Engineer: The target is a CENP-V/GFA domain-containing protein from Rhodosorus marinus: MWLECTKEKKANMAQELKNKDGMVIEGSCHCGKVKIKFISYTPCPFNVCHCHTDTKTAGAYTVNIMGVTSSLEVTGKEHLQTYRAVLENPDGTTKLSQHERKFCSHCASYLYAWDERWAAAFYPFYSCIDTPLPAIPTVQQSHMMLESKMDFILVPPGVPSENMFEQFPNRSIAKWHRDHGYFVPDDVPS

The starting nanobody, numbered sequentially along its chain, is: EVQLVESGGGLVQTGGSLRLSCTASGSDISDLAIGWYRQVPGTQYELVAGINADGKTKYEDSVKGRFTISRDNAKNTLYLQMNSLKPEDTGMYYCAGVPLGYERESWGQGTQVTVSS

Here is the predicted structure of the unmutated complex.
């Protein structure tokens, strides 16, 4: 009786907001030498990036989610290396990005990005994630950095025009999740 | 699309003050890592002052105690109050920001600050 009452109470709390306790997510590089495990309150892979750096370093486009940096466990750290992109200033000169892209030195698999400016969050690459993530219908997809989209890649029919961006989207990953019924703690960067 | 528009530059004498403004559109300023950069032509862009999404500020050593960065989220506007101006503060001042988790900054067109001796 007590155990059944407790289970019902937890089930009722879970139905108020999605993912209230956070989702435990695991990922790996192709060769298996690097593995990651972390907690995410923002696990939905809705945000498709077509930026030039990602198309050169990861694939024809990328999808990243957001995870809690303090929960990140990495196996095989000796095989992780960092790439920092070359960015242009307004006058055409160059600088190194503050964005740290982590990849496996053996198989070249891109795993996640991290940036000191919002150190409490990190951005796992969808393709390295082994844990099943929430399904995202086409109507909820967001496509960004379309100014550098590869010509042969098509945005799926049914993506709303208000979710298509030449550069950055109009809301954060955390705000998107809150708008879609997910619990996102107040101290997660917006 | 994030757009940034600066204003408030001008000509001022040594010891004077200016207040720069940067109005953001296309995103809430509270979702940006955003700051002020300056350039003297032919030199590198230097961060003058920045404020991240959690409100933590950072200042270049040469401006500490003289410049104050702040933001007004209701007006979607970033400010730089510049006091005790020196000729070496002369340059083009840019507002630049990047949304949380993204990499490439959006830049304003710049506003000229000229400090005469």
């Amino acid at each position: 009786m007590w155990l059944e009452c407790t289970k019902e109470k937890k089930a009722n709390m879970a139905q108020e907001l999605k993912n209230k306790d956070g989702m435990v997510i695991e990922g790996s590089c192709h060769c298996g030498k690097v593995k990651i495990k972390f907690i995410s309150y923002t696990p939905c892979p809705f945000n498709v990036c077509h930026c030039h750096t990602d198309t050169k370093t990861a694939g024809a486009y990328t999808v990243n989610i957001m995870g809690v940096t303090s929960s990140l466990e990495v196996t095989g750290k000796e095989h992780l290396q960092t790439y920092r992109a070359v960015l242009e200033n307004p006058d055409g000169t160059t600088k190194l990005s503050q964005h740290e892209r982590k990849f496996c030195s053996h198989c070249a698999s891109y795993l996640y990005a991290w940036d000191e400016r919002w150190a409490a969050a990190f951005y796992p690459f969808y393709s390295c994630i082994d844990t099943p993530l929430p399904a995202i219908p086409t109507v909820q997809q967001s496509h960004m950095m379309l100014e550098s989209k590869m010509d042969f890649i098509l945005v799926p029919p049914g993506v709303p025009s208000e979710n298509m961006f030449e550069q950055f989207p109009n809301r954060s990953i955390a705000k998107w999740h809150r708008d879609h019924g997910y619990f996102v703690p107040d101290d997660v960067p917006s | 699309e994030v757009q940034l528009v600066e204003s408030g530059g001008g000509l001022v004498q040594t010891g004077g003050s200016l207040r720069l403004s940067c109005t953001a559109s296309g995103s809430d300023i509270s979702d940006l890592a955003i700051g002020w950069y300056r350039q003297v032509p032919g030199t590198q862009y230097e961060l003058v002052a920045g404020i991240n999404a959690d409100g933590k500020t950072k200042y270049e050593d040469s401006v500490k105690g003289r410049f104050t960065i702040s933001r007004d989220n209701a007006k979607n506007t970033l400010y730089l109050q510049m006091n005790s101006l020196k000729p070496e503060d002369t340059g083009m001042y840019y507002c630049a920001g990047v949304p949380l988790g993204y990499e490439r900054e959006s830049w304003g067109q710049g506003t000229q600050v000229t400090v005469s001796s």

Analyst: All structures and binding changes here come from a model's predictions of each variant's interface, not from measurements.

Engineer: The first round makes L100→E and R104→Y in CDR3. L100 rests against target W118, P189 and S190, while R104 forms a salt bridge with target E147.

Analyst: The pair is predicted to bind more tightly and becomes the template. E100 keeps W118 and hydrogen-bonds to target Y123 and the backbone of I173 and A174. Y104 lies against target C51, L87, M145 and F168 and hydrogen-bonds to T53. Both seem to find polar partners amid nonpolar surface, though their contributions cannot be separated.

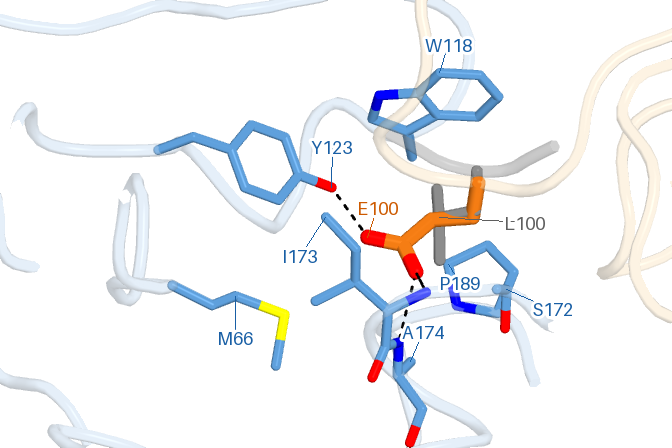
L100→E near target W118, Y123, I173 and A174, with the old side chain gray, the new one orange and target residues blue. Here and below, any dashes link polar atoms that lie close in one sampled model; only those that persist from model to model count as bonds in the text.

Engineer: What about N52→D with G101→S? N52, in CDR2, hydrogen-bonds to target R117's backbone, and G101's backbone bonds to target H99.

Analyst: Predicted binding is reduced. The pose shifts: D52 leaves R117 for target S190, S101 meets Y123, and several backbone bonds to N170 disappear. The added charge or the loss of glycine's flexibility may unsettle the fit.

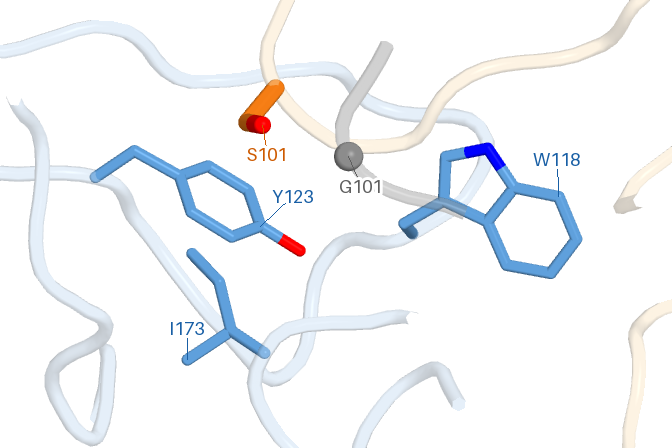
G101→S with target W118, Y123 and I173.

Engineer: Next come S27→T in CDR1 and P99→F in CDR3. S27 bonds to target N170's backbone, and P99 sits against N170 and S172.

Analyst: This variant is predicted to bind more weakly. T27 keeps the bond and F99 adds target R171, but binder E1 and V2 lose their bonds to N170. Extra bulk may displace the nanobody's N-terminus.

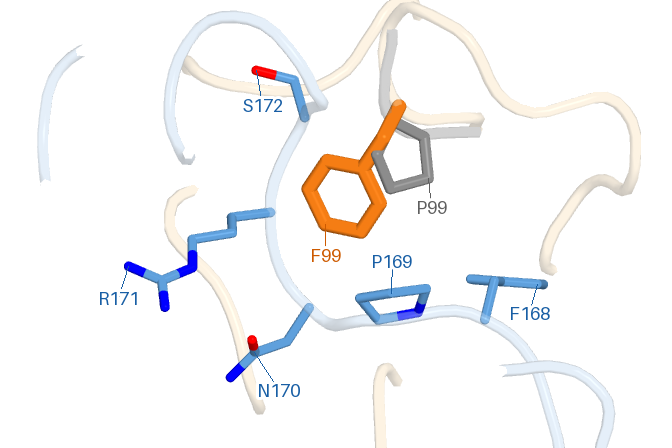
P99→F beside target residues F168 to S172.

Engineer: And D28→Y with N52→F? D28 has no stable partner, while N52 holds target R117.

Analyst: Together they are predicted to impair binding. Y28 finds no partner either, and F52 lies against target E116 and R117. Binder E1 and V2 again release N170, which may matter, but neither replacement can be singled out.

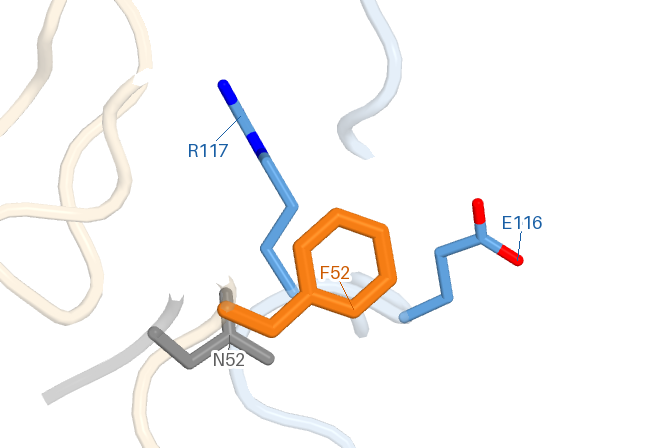
N52→F next to target E116 and R117.

Engineer: Suppose we take N52→Y, at that same R117 contact, with D54→E. Binder D54 only grazes target P189.

Analyst: Predicted binding is improved, so both enter the template. Y52 rests on R117, and E54 touches target D187 despite their like charges. Binder D31 gains hydrogen bonds to target S172, so the benefit may be indirect.

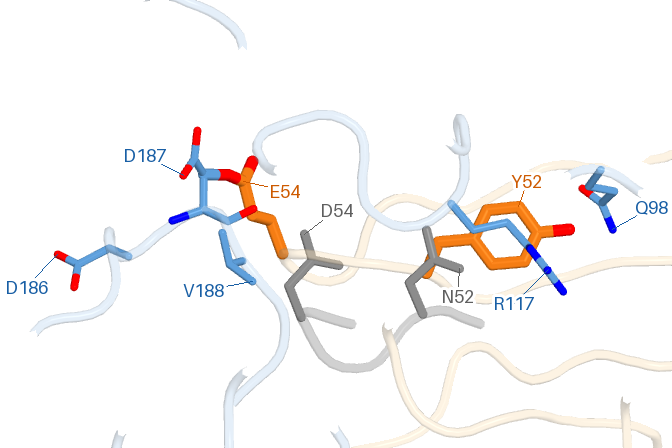
N52→Y and D54→E with target R117, D186, D187 and V188.

Engineer: How do S27→E and V98→I fare? S27 bonds to target N170's backbone, and V98 leans on target W118.

Analyst: They are predicted to weaken binding. I98 still meets W118, but E27 touches N170 without the hydrogen bond, and binder D31 loses S172. CDR1's grip probably loosens.

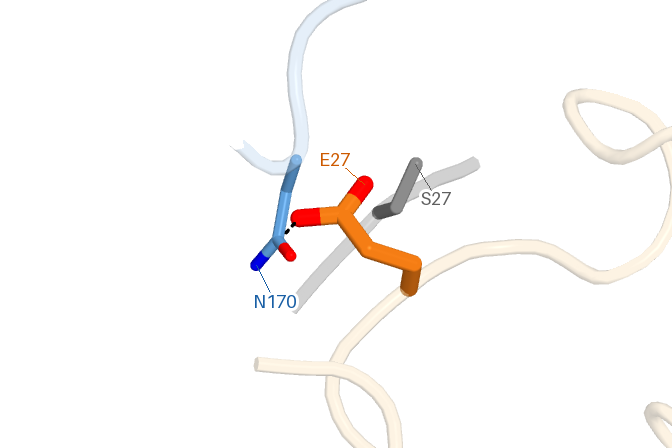
S27→E beside target N170.

Engineer: Now E100→G and G101→F. E100 touches target W118 and P189 and bonds to Y123, I173 and A174. G101 brushes target H99, W118, Y123 and I173.

Analyst: The prediction is weaker binding. F101 reaches target H99, A113 through D115, and Y123, while G100 makes only a backbone bond to W118. The ring apparently cannot make up for losing glutamate's bonds and several contacts with N170.

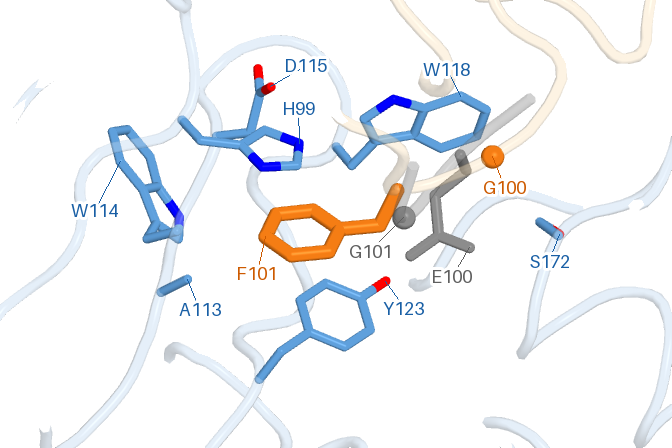
E100→G and G101→F among target H99, W114, W118 and Y123.

Engineer: What of G26→E with P99→R? G26's backbone bonds to target N170, and P99 rests on N170 and S172.

Analyst: Binding is predicted to weaken. R99 bonds to the backbone of target P169 and N170, but E26 scarcely reaches N170, and binder S27 loses its bond there. This patch may accommodate long, charged side chains poorly.

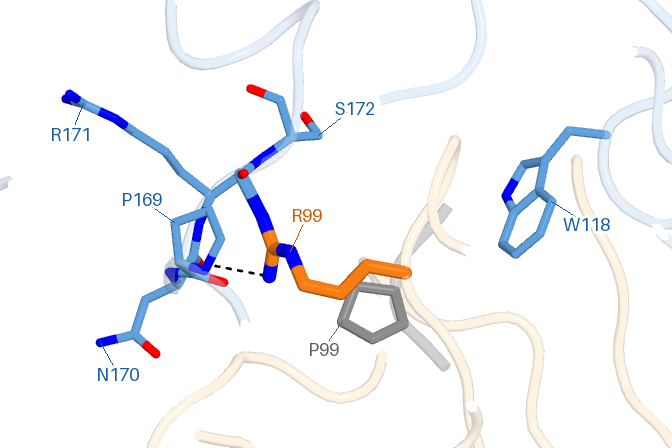
P99→R with target P169, N170, R171 and S172.

Engineer: Then S30→T and E103→V. S30 skims target S190. E103 touches target L87 and H99, hydrogen-bonds to S97 and forms a salt bridge with R101.

Analyst: Predicted binding drops. T30 remains marginal, while V103 lies against target H99 and F168. Valine can supply neither the hydrogen bond nor the salt bridge, the likeliest cause.

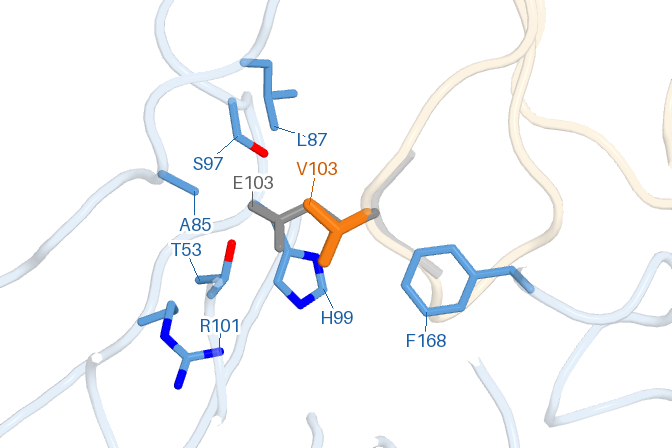
E103→V near target S97, H99, R101 and F168.

Engineer: Consider E54→D and E100→P. E54 touches target D187, and E100 bonds to target Y123, I173 and A174.

Analyst: This pair is predicted to bind far more weakly. Binder D54 has no steady contact. P100 keeps target W118 and P189 but loses the hydrogen bonds, and contacts with N170 go too. Proline lacks both a carboxylate and a backbone NH, which plausibly explains much of the loss.

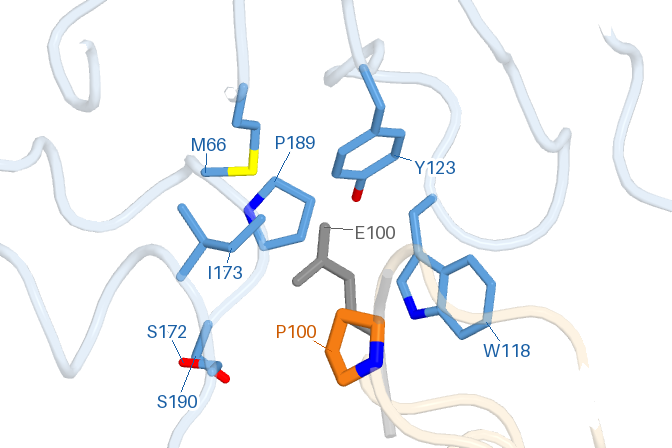
E100→P with target W118, Y123, I173 and P189.

Engineer: What happens with P99→G and G101→Y? P99 lies on target N170 and S172, and G101 lightly touches target H99, W118, Y123 and I173.

Analyst: Predicted binding is essentially unchanged, and the template stays. Y101 hydrogen-bonds to the target's D54 and N64 and rests against H99, Y123 and M144. G99 makes little contact, and CDR1's bonds to N170 vanish, so gains and losses may cancel.

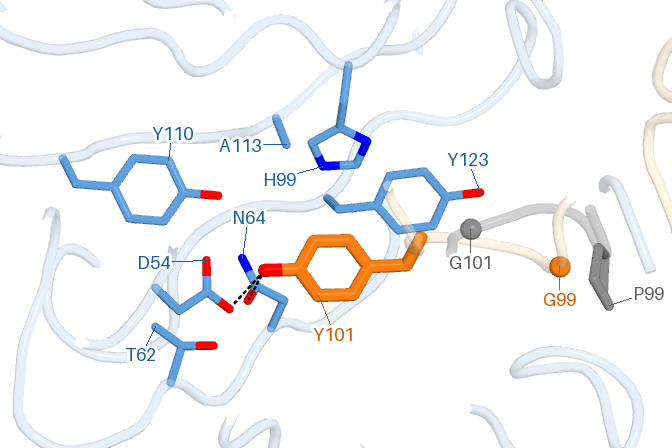
G101→Y and P99→G with target D54, N64, H99 and Y123.

Engineer: And A53→Y with P99→L? A53 shares a backbone bond with target R117 and touches W118 and P189. P99 has its N170 and S172 contacts.

Analyst: The variant is predicted to bind about as well, and is not kept. Y53 retains the backbone bond and adds a hydrogen bond to target R178, while L99 adds R171. Binder D31's lost bonds to S172 may offset that.

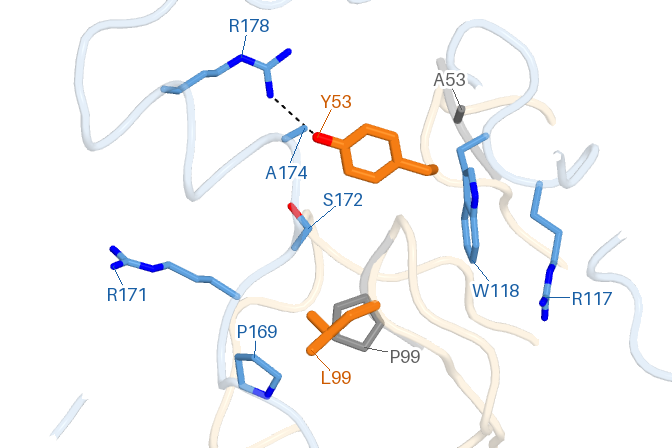
A53→Y and P99→L near target R117, W118, S172 and R178.

Engineer: Take D31→S and E100→R. D31 bonds to target S172 and touches K175, while E100 bonds to target Y123, I173 and A174.

Analyst: These are predicted to impair binding. S31 has no lasting contact, and R100 keeps only target W118. Both acids probably suit this region as hydrogen-bond acceptors, a role arginine's side chain cannot fill.

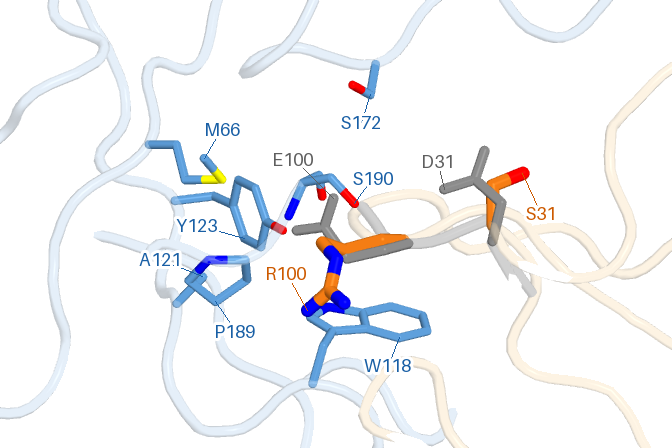
E100→R and D31→S with target W118, Y123 and S172.

Engineer: What about K56→R and T57→L in CDR2? Neither old residue touches the target consistently.

Analyst: The design is predicted to bind more tightly and becomes the template. R56 bonds to target E116's backbone and rests on V188, while binder E54 gains a salt bridge with target R178. L57 makes no steady contact, so arginine's reach is the likelier explanation, although it is not tested alone.

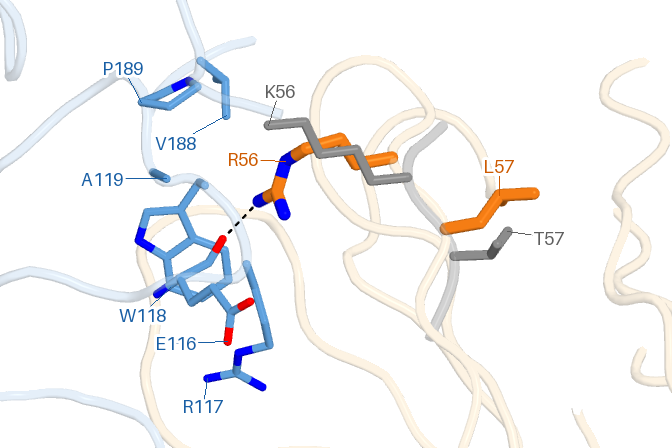
K56→R and T57→L near target E116, R117 and V188.

Engineer: Next, P99→I and Y104→R. P99 touches target N170 and S172. Y104 lies against target C51, L87, M145 and F168 and bonds to T53.

Analyst: Predicted binding barely changes, so the template stands. I99 keeps proline's partners. R104 recovers the salt bridge with target E147, bonds to Q167 and touches F168, apparently an alternative to tyrosine's packing.

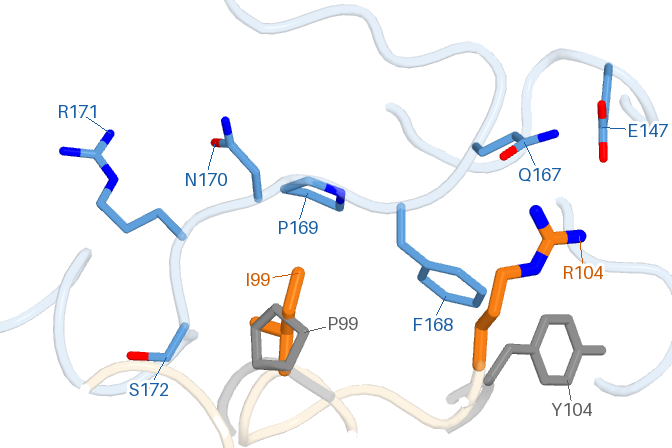
Y104→R and P99→I with target E147, Q167, F168 and N170.

Engineer: Which design is best overall?

Analyst: The template carrying N52→Y, D54→E, K56→R, T57→L, L100→E and R104→Y, which is predicted to bind far more tightly than the start: EVQLVESGGGLVQTGGSLRLSCTASGSDISDLAIGWYRQVPGTQYELVAGIYAEGRLKYEDSVKGRFTISRDNAKNTLYLQMNSLKPEDTGMYYCAGVPEGYEYESWGQGTQVTVSS

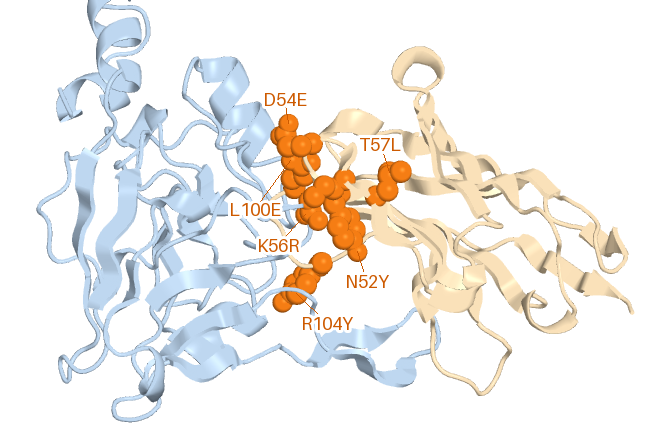
The final complex, with the target pale blue, the binder pale orange and side chains that differ from the start as orange spheres.

Engineer: So what does this target want from a binder?

Analyst: The predictions favor acidic binder residues: E100 beside target W118 and I173, E103 against S97 and R101, and D31 at S172. They favor small G26 and S27 by target N170, and Y52, E54 and R56 in CDR2, facing target R117, R178 and E116 respectively. Position 104 appears to accept tyrosine or arginine, and 99 tolerates glycine, leucine or isoleucine in the combinations tried.

Some contacts are never varied, including binder E105's salt bridges with target K95 and R117, and framework Q39, Y45 and W107 around target P90 and D91.

Since replacements always come in pairs, individual effects remain inferences. Still, the predictions argue against glycine, arginine and especially proline at 100, valine at 103, phenylalanine or arginine at 99, and glutamate at 26 or 27.